The binder, a nanobody, covers a patch on an RNA-binding S4 domain-containing protein from Actinomycetes. This surface joins one face of a helix, a neighboring loop residue, and a strand with the turn that follows it.

Target sequence: MAHPGTEPVDVPIRDTAIRLGQFLKLSGLIDSGADAKAVIANGLVTVNGEVENRRGRQLQPADVVMFAGRGARVAAG

Starting nanobody: DVQLVESGGGVVQPGGSLRLSCVASGYTSSIYLMGWYRQAPGKEREKVAHIASDGITDYADSAKGRFTISRDESKNTVYLQMNSLRPEDTAAYYCRAFSLRRSISYWGQGTLVTVSS

Computed backbone of the complex, before any changes:
Amino acid sequence: MAHPGTEPVDVPIRDTAIRLGQFLKLSGLIDSGADAKAVIANGLVTVNGEVENRRGRQLQPADVVMFAGRGARVAAG
Amino acid sequence: DVQLVESGGGVVQPGGSLRLSCVASGYTSSIYLMGWYRQAPGKEREKVAHIASDGITDYADSAKGRFTISRDESKNTVYLQMNSLRPEDTAAYYCRAFSLRRSISYWGQGTLVTVSS
């Protein structure tokens, strides 16, 4: 679970990559897929410091996702 | 619908301070996050600060240590306290409210901040 206002929390994934929308749910930054779509489309999510508008953006280990002051880092499983 | 009205902009000298206010009205119970953005002439609009409904704040690097976002829930008002202002902070400042349920952002009309000697 990502910590508010602190360093990103490592979140392991099962595969070698994960889509941004799926990672937002897995990490707990967002509760549902519909919510993930909404926040991404509205430019509220960054990947490695840059706004990402594509829900299907592929993430790799070490990528950092931030939303609403909370962050999660993709980790190898 | 949600309406946002900003105030508090003006002209100040470098090193000065301003406090921006954004009053939200209408269907405010749906608001998940409020924040401030700014747009200088010839530049893209950029995040300055956010405050989520759970109180968690988020700042752009350029704002950290100088600006503070806060909320008065009883008045549906969000503030941006801007200290140690620099000419680079000159911009139109816009209040944003994001409704997660409606999947939409609402924007204020903007308030102008000019920092010059």
């Amino acid at each position: 679970m990502a910590h508010p206002g602190t360093e990103p929390v490592d979140v392991p994934i099962r595969d070698t990559a994960i889509r941004l929308g799926q990672f937002l749910k897995l990490s707990g930054l967002i509760d549902s897929g519909a919510d993930a779509k909404a926040v991404i489309a509205n430019g509220l999510v960054t990947v490695n410091g840059e706004v990402e508008n594509r829900r299907g953006r592929q993430l790799q280990p070490a990528d950092v996702v931030m939303f609403a002051g909370r962050g999660a880092r993709v980790a190898a499983g | 619908d949600v309406q946002l009205v900003e105030s508090g902009g003006g002209v100040v000298q470098p090193g000065g301070s301003l406090r921006l206010s954004c009053v939200a009205s209408g269907y405010t119970s749906s608001i998940y996050l409020m924040g401030w953005y700014r747009q200088a002439p010839g530049k893209e609009r950029e995040k300055v600060a956010h405050i989520a409904s759970d109180g968690i704040t988020d700042y752009a690097d350029s704002a950290k240590g100088r600006f503070t976002i806060s909320r008065d829930e009883s008045k549906n008002t969000v503030y941006l306290q801007m200290n140690s202002l620099r000419p680079e902070d000159t911009a139109a400042y816009y209040c944003r409210a994001f409704s997660l349920r409606r999947s939409i952002s609402y924007w204020g009309q903007g308030t102008l901040v000019t920092v010059s000697s």

Residues are numbered sequentially along each chain, not by an antibody scheme. At the start, the binder's CDR3 loop meets target D35, A38, V39, N42 and L44, CDR1 meets F67, and CDR2 meets G69 and R70. All structures and binding effects here are model predictions, and experiments might show otherwise. Every mutation is in the binder, and each candidate is compared with the parent sequence, the best design up to that point.

Problem: What does L33M/A52Y/T57L, spanning CDR1 and CDR2, do to the starting design?

Solution: By the model, this candidate is more likely to bind. Binder A52 had no lasting contact, whereas Y52 lies against target F67 and A68. M33 newly reaches target L44, and L57 gives up the threonine's faint touch on G69. Nearby, binder D58 gains target A68, while R96 loses L44 and F98 loses V39. Covering more nonpolar surface plausibly helps, though no single mutation can take the credit. All three enter the parent sequence.

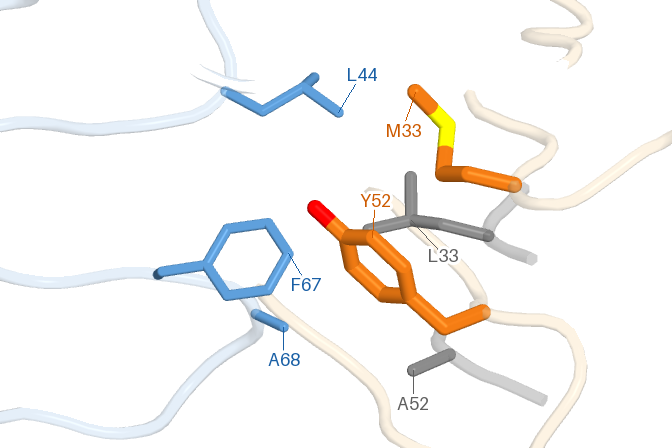
A52Y and L33M near target L44, F67 and A68, with old side chains gray, new ones orange and target residues blue. Throughout, dashed lines are the polar contacts of just the one model drawn; the description keeps to bonds found in a majority of the models.

Problem: How does M33L/Y52A/D58E, in the same loops, compare?

Solution: It is less likely to bind, the model predicts. A52 forfeits the tyrosine's contacts with target F67 and A68, while L33 still reaches L44. The pose shifts, and E58 hydrogen-bonds to the backbone of target G69 but lacks the aspartate's contact with A68. Losing the ring is a plausible cause, and the parent sequence stays.

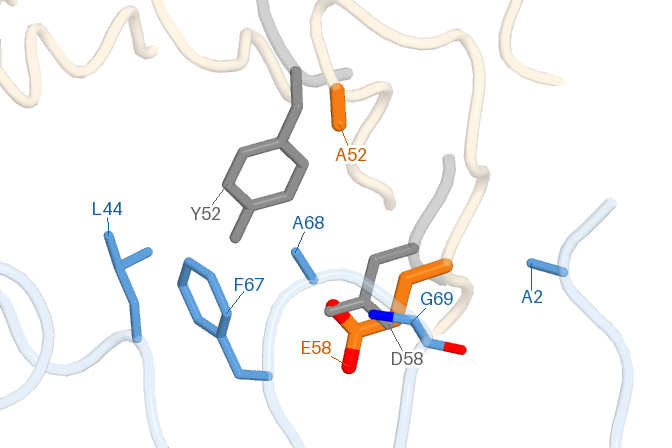
D58E and Y52A with target L44, F67, A68 and G69.

Problem: What follows from Y32P/Y52F/L100D, one mutation in each CDR?

Solution: Predicted binding becomes far less likely. The model cannot place this candidate reliably, so its contacts are unknown. Proline removes a ring that grazed target F67, phenylalanine drops the hydroxyl at 52, and aspartate puts a negative charge where leucine met the acidic target D35. Any of these could contribute, and none is kept.

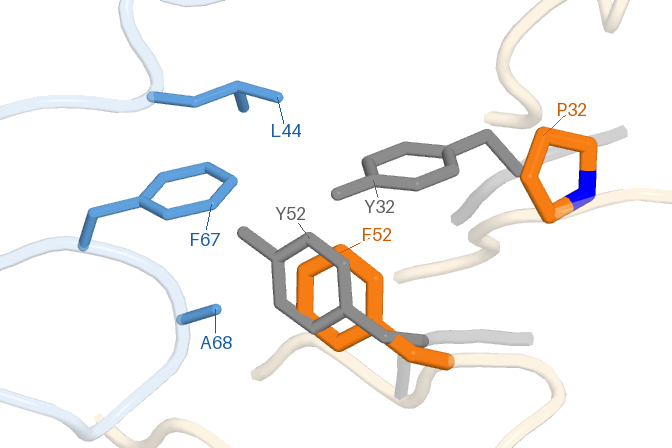
Y52F and Y32P overlaid on the parent's pose, near target L44, F67 and A68.

Problem: What is the effect of S99E, in CDR3?

Solution: The model finds the candidate more likely to bind. Neither serine nor glutamate holds a contact with the target, so the interface does not explain the gain. E99 joins the parent sequence.

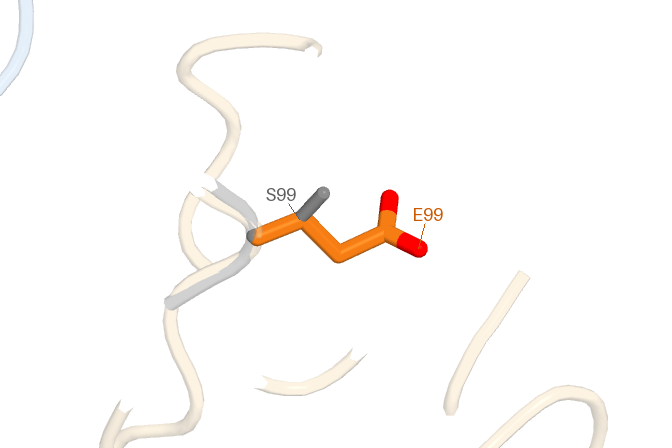
S99E, with no target residue near enough to draw.

Problem: How does Y52Q/F98N/L100S, across CDR2 and CDR3, fare?

Solution: It is far less likely to bind, by the model, and no dependable pose emerges. In the parent, Y52 rests on target A68, F98 on A38, N42 and L44, and L100 on D35. Smaller, polar replacements probably cover this surface poorly, though their effects cannot be separated. The candidate is dropped.

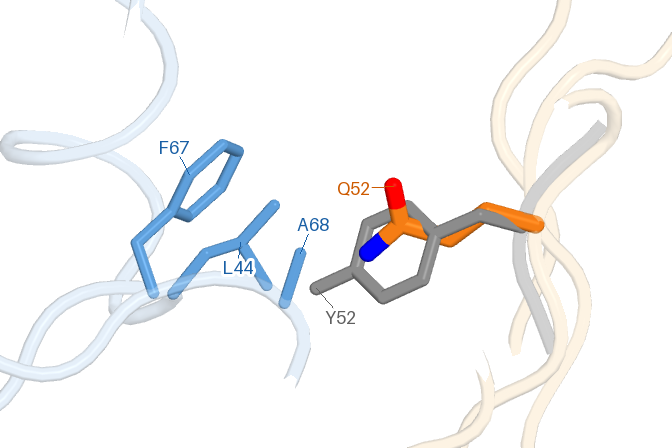
Y52Q overlaid on the parent's pose, beside target L44, F67 and A68.

Problem: What happens with Y52S alone, in CDR2?

Solution: Binding is predicted to be far less likely. Serine loses the tyrosine's contact with target A68, and binder D58 loses its hydrogen bond to the G69 backbone, although I56 gains a contact with G69. Since serine also has a hydroxyl, the result suggests that tyrosine's bulk and reach matter here. Y52 stays.

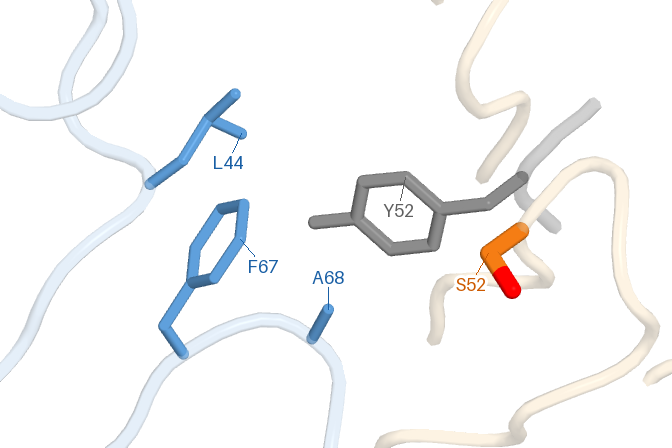
Y52S with target L44, F67 and A68.

Problem: What does L100I, in CDR3, change?

Solution: By the model, the candidate is about as likely to bind as its parent. Isoleucine sits against target D35 just as leucine does, so this spot seems to accept either branching of a similarly sized nonpolar chain. The parent sequence keeps L100.

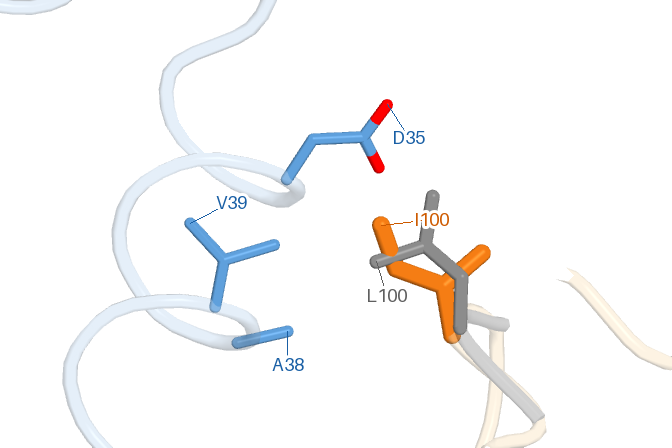
L100I beside target D35, A38 and V39.

Problem: Where does Y52S/D58N/L100E, in CDR2 and CDR3, lead?

Solution: The result is far less likely to bind, according to the model. The nanobody adopts a different pose, with S52 off the target and N58 merely brushing target A76 and G77 instead of holding A68 and G69. E100 leaves target D35 and forms a salt bridge with R14, perhaps because like charges repel. Y52S is already costly alone, so the other mutations' share is unclear. None carries forward.

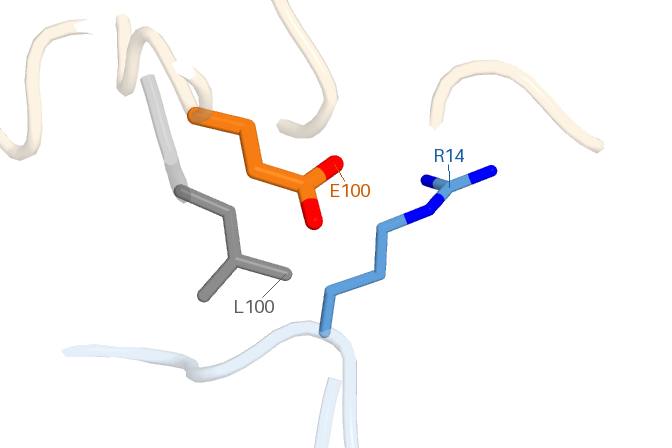
L100E and target R14, with the parent overlaid on the candidate's pose.

Problem: How does the model judge L57I/F98L/S103D, in CDR2 and CDR3?

Solution: It rates the candidate far less likely to bind. L98 keeps target N42 and L44 but no longer reaches A38 as phenylalanine did. D103 preserves the hydrogen bond to N42, and I57 loses a marginal touch on G69. Binder Y32, M33 and L100 also lose their contacts with target F67, L44 and D35, respectively. Keeping that hydrogen bond is apparently not enough when the packing around it loosens. The parent sequence stands.

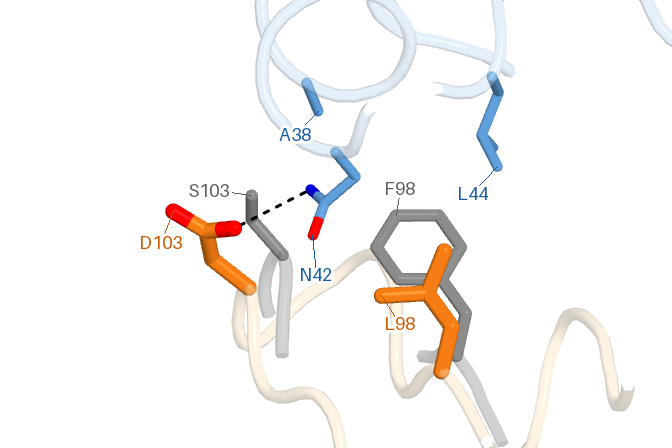
F98L and S103D with target A38, N42 and L44.

Problem: What comes of D58I/F98Y/S105T, also in CDR2 and CDR3?

Solution: The modelled chance of binding falls steeply, and the pose is too uncertain to read. Isoleucine cannot reproduce the aspartate side chain's hydrogen bonding near target G69. Tyrosine adds a hydroxyl where F98 fits against A38, N42 and L44, and threonine adds a branch where S105 skims N42. The cause is unresolved, and the candidate is set aside.

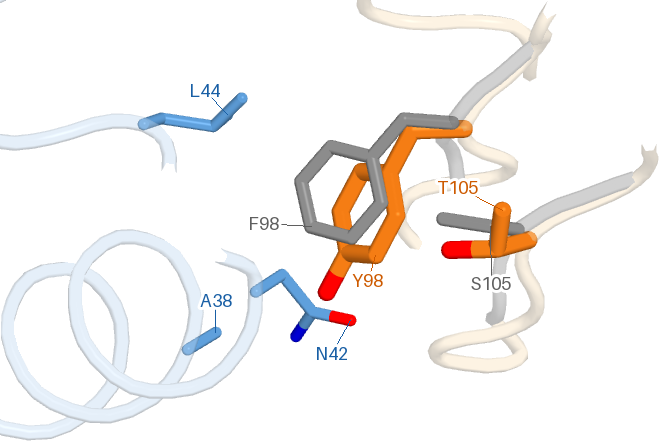
F98Y and S105T overlaid on the parent's pose, near target A38, N42 and L44.

Problem: What does S103Y, in CDR3, do by itself?

Solution: It leaves the nanobody far less likely to bind, by the model, with no trustworthy placement. S103 hydrogen-bonds to target N42. Tyrosine carries its hydroxyl much farther out, so it may both miss that partner and crowd the helix. S103 is retained.

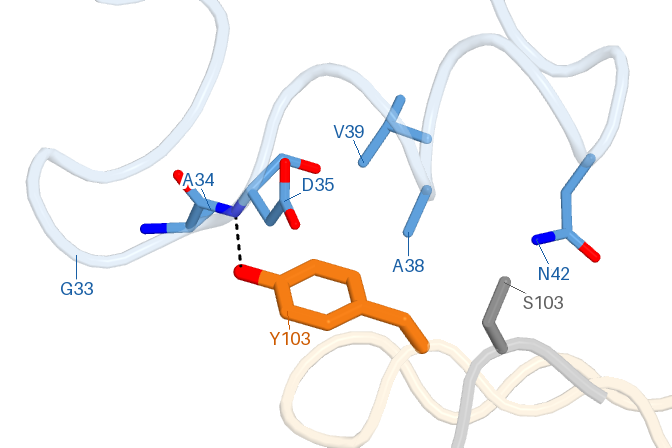
S103Y near target D35, A38, V39 and N42.

Problem: How does Y32L, in CDR1, affect the design?

Solution: The candidate is less likely to bind in the prediction. Y32 leans on target F67, whereas leucine only grazes V39, L44 and F67. Binder M33 also loses target L44, and D58 loses both A68 and its hydrogen bond to G69. Tyrosine's broad ring may seat the binder better against F67, steadying the neighboring loop too. Y32 stays.

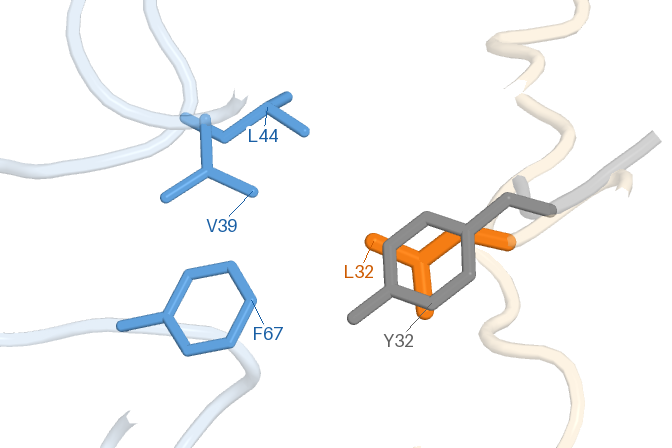
Y32L with target V39, L44 and F67.

Problem: What about Y32R/S103A/S105L, in CDR1 and CDR3?

Solution: The model makes this one far less likely to bind and settles on no reliable pose. Arginine replaces the ring beside target F67 with a flexible, charged chain, while alanine and leucine remove hydroxyls near N42. Each change could hurt, and the parent sequence is unchanged.

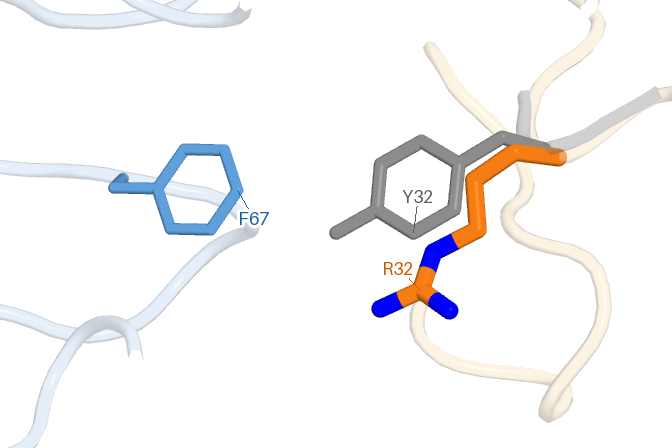
Y32R overlaid on the parent's pose, beside target F67.

Problem: What results from Y32H/R96Y/S103D, in those same loops?

Solution: Binding is far less likely, by the model. The nanobody lands differently: H32 leaves target F67 for I13, R14 and L26 and hydrogen-bonds to the P12 backbone. Y96 lacks the arginine's hydrogen bond to the N42 backbone and just brushes K25. D103 trades N42 for salt bridges with target R19 and K25 and a contact with Q22. These pairings apparently do not make up for the original site, and the mutations are discarded.

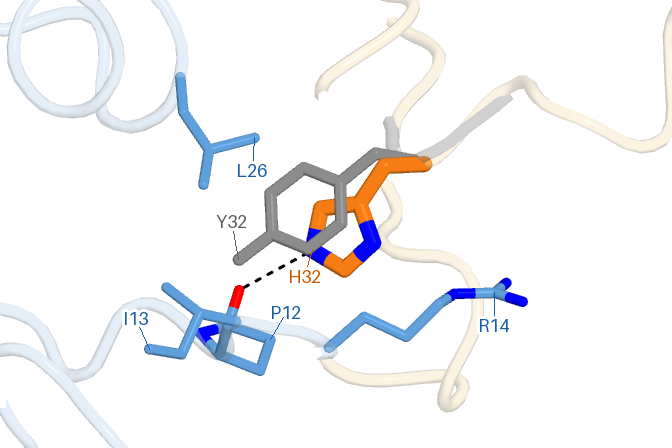
Y32H with target P12, I13, R14 and L26, the parent overlaid on the candidate's pose.

Problem: How does D54W/I56S/S105N, in CDR2 and CDR3, turn out?

Solution: This candidate is more likely to bind, the model says. D54 had no lasting contact, but W54 lies against target F67. S56 settles onto A68, which isoleucine only skimmed, and N105 turns a faint touch on N42 into a hydrogen bond. Binder Y32 gains target V39, while M33 loses L44 and D58 loses its hydrogen bond to G69. Added aromatic contact and an amide partner for N42 may outweigh those losses. All three mutations enter the parent sequence.

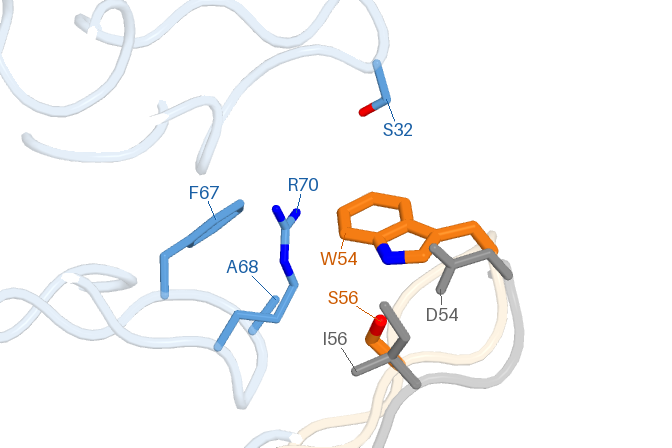
I56S and D54W near target S32, F67, A68 and R70.

Problem: What is the effect of W54I, in CDR2?

Solution: By the model, the candidate is less likely to bind. Isoleucine fails to keep tryptophan's contact with target F67, and binder Y32 loses V39. Being nonpolar seems insufficient here, where the large ring probably supplies the needed reach. W54 remains.

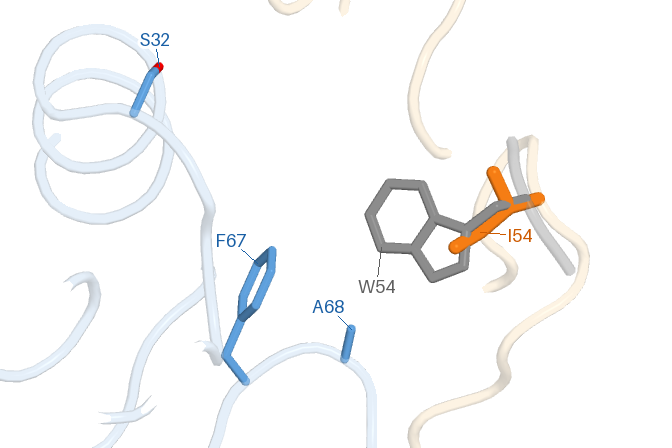
W54I with target S32, F67 and A68.

The best design overall carries L33M/A52Y/D54W/I56S/T57L/S99E/S105N. The model places it confidently and finds it far more likely to bind than the starting nanobody.

Final sequence: DVQLVESGGGVVQPGGSLRLSCVASGYTSSIYMMGWYRQAPGKEREKVAHIYSWGSLDYADSAKGRFTISRDESKNTVYLQMNSLRPEDTAAYYCRAFELRRSINYWGQGTLVTVSS

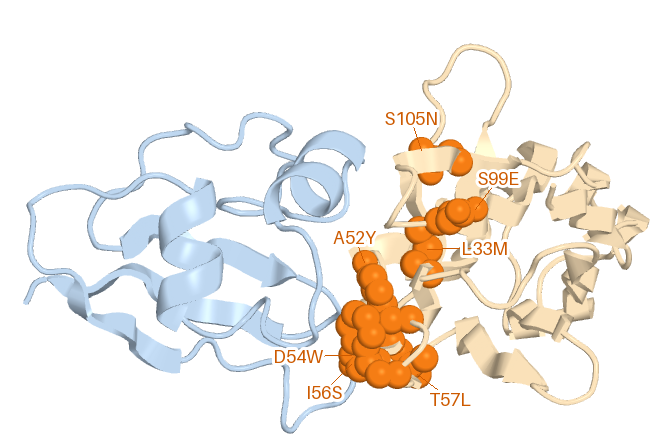
The whole final complex, with the target pale blue, the binder pale orange and side chains that differ from the start as orange spheres.

The predictions favor a binder that surrounds target F67 and A68 with large aromatic side chains: tyrosine at 32 and 52, and tryptophan at 54. Single replacements support each of these, most strongly Y52. Binder S56 and D58 complete the cover of the A68 and G69 turn.

On the helix, they favor hydrogen-bond partners for target N42: R96 for its backbone, a small serine at 103 and asparagine at 105. Binder F98 covers target A38, N42 and L44, and either leucine or isoleucine at 100 suits D35. The preferences at 56, 58, 96, 98 and 105 are less certain, since these positions only changed alongside others. E99 is favored without a visible contact.

The predictions argue against shrinking the rings at 32, 52 and 54 or putting a bulky ring at 103. More tentatively, they also disfavor an acid at 100, facing target D35, and combinations that trade this site for salt bridges elsewhere.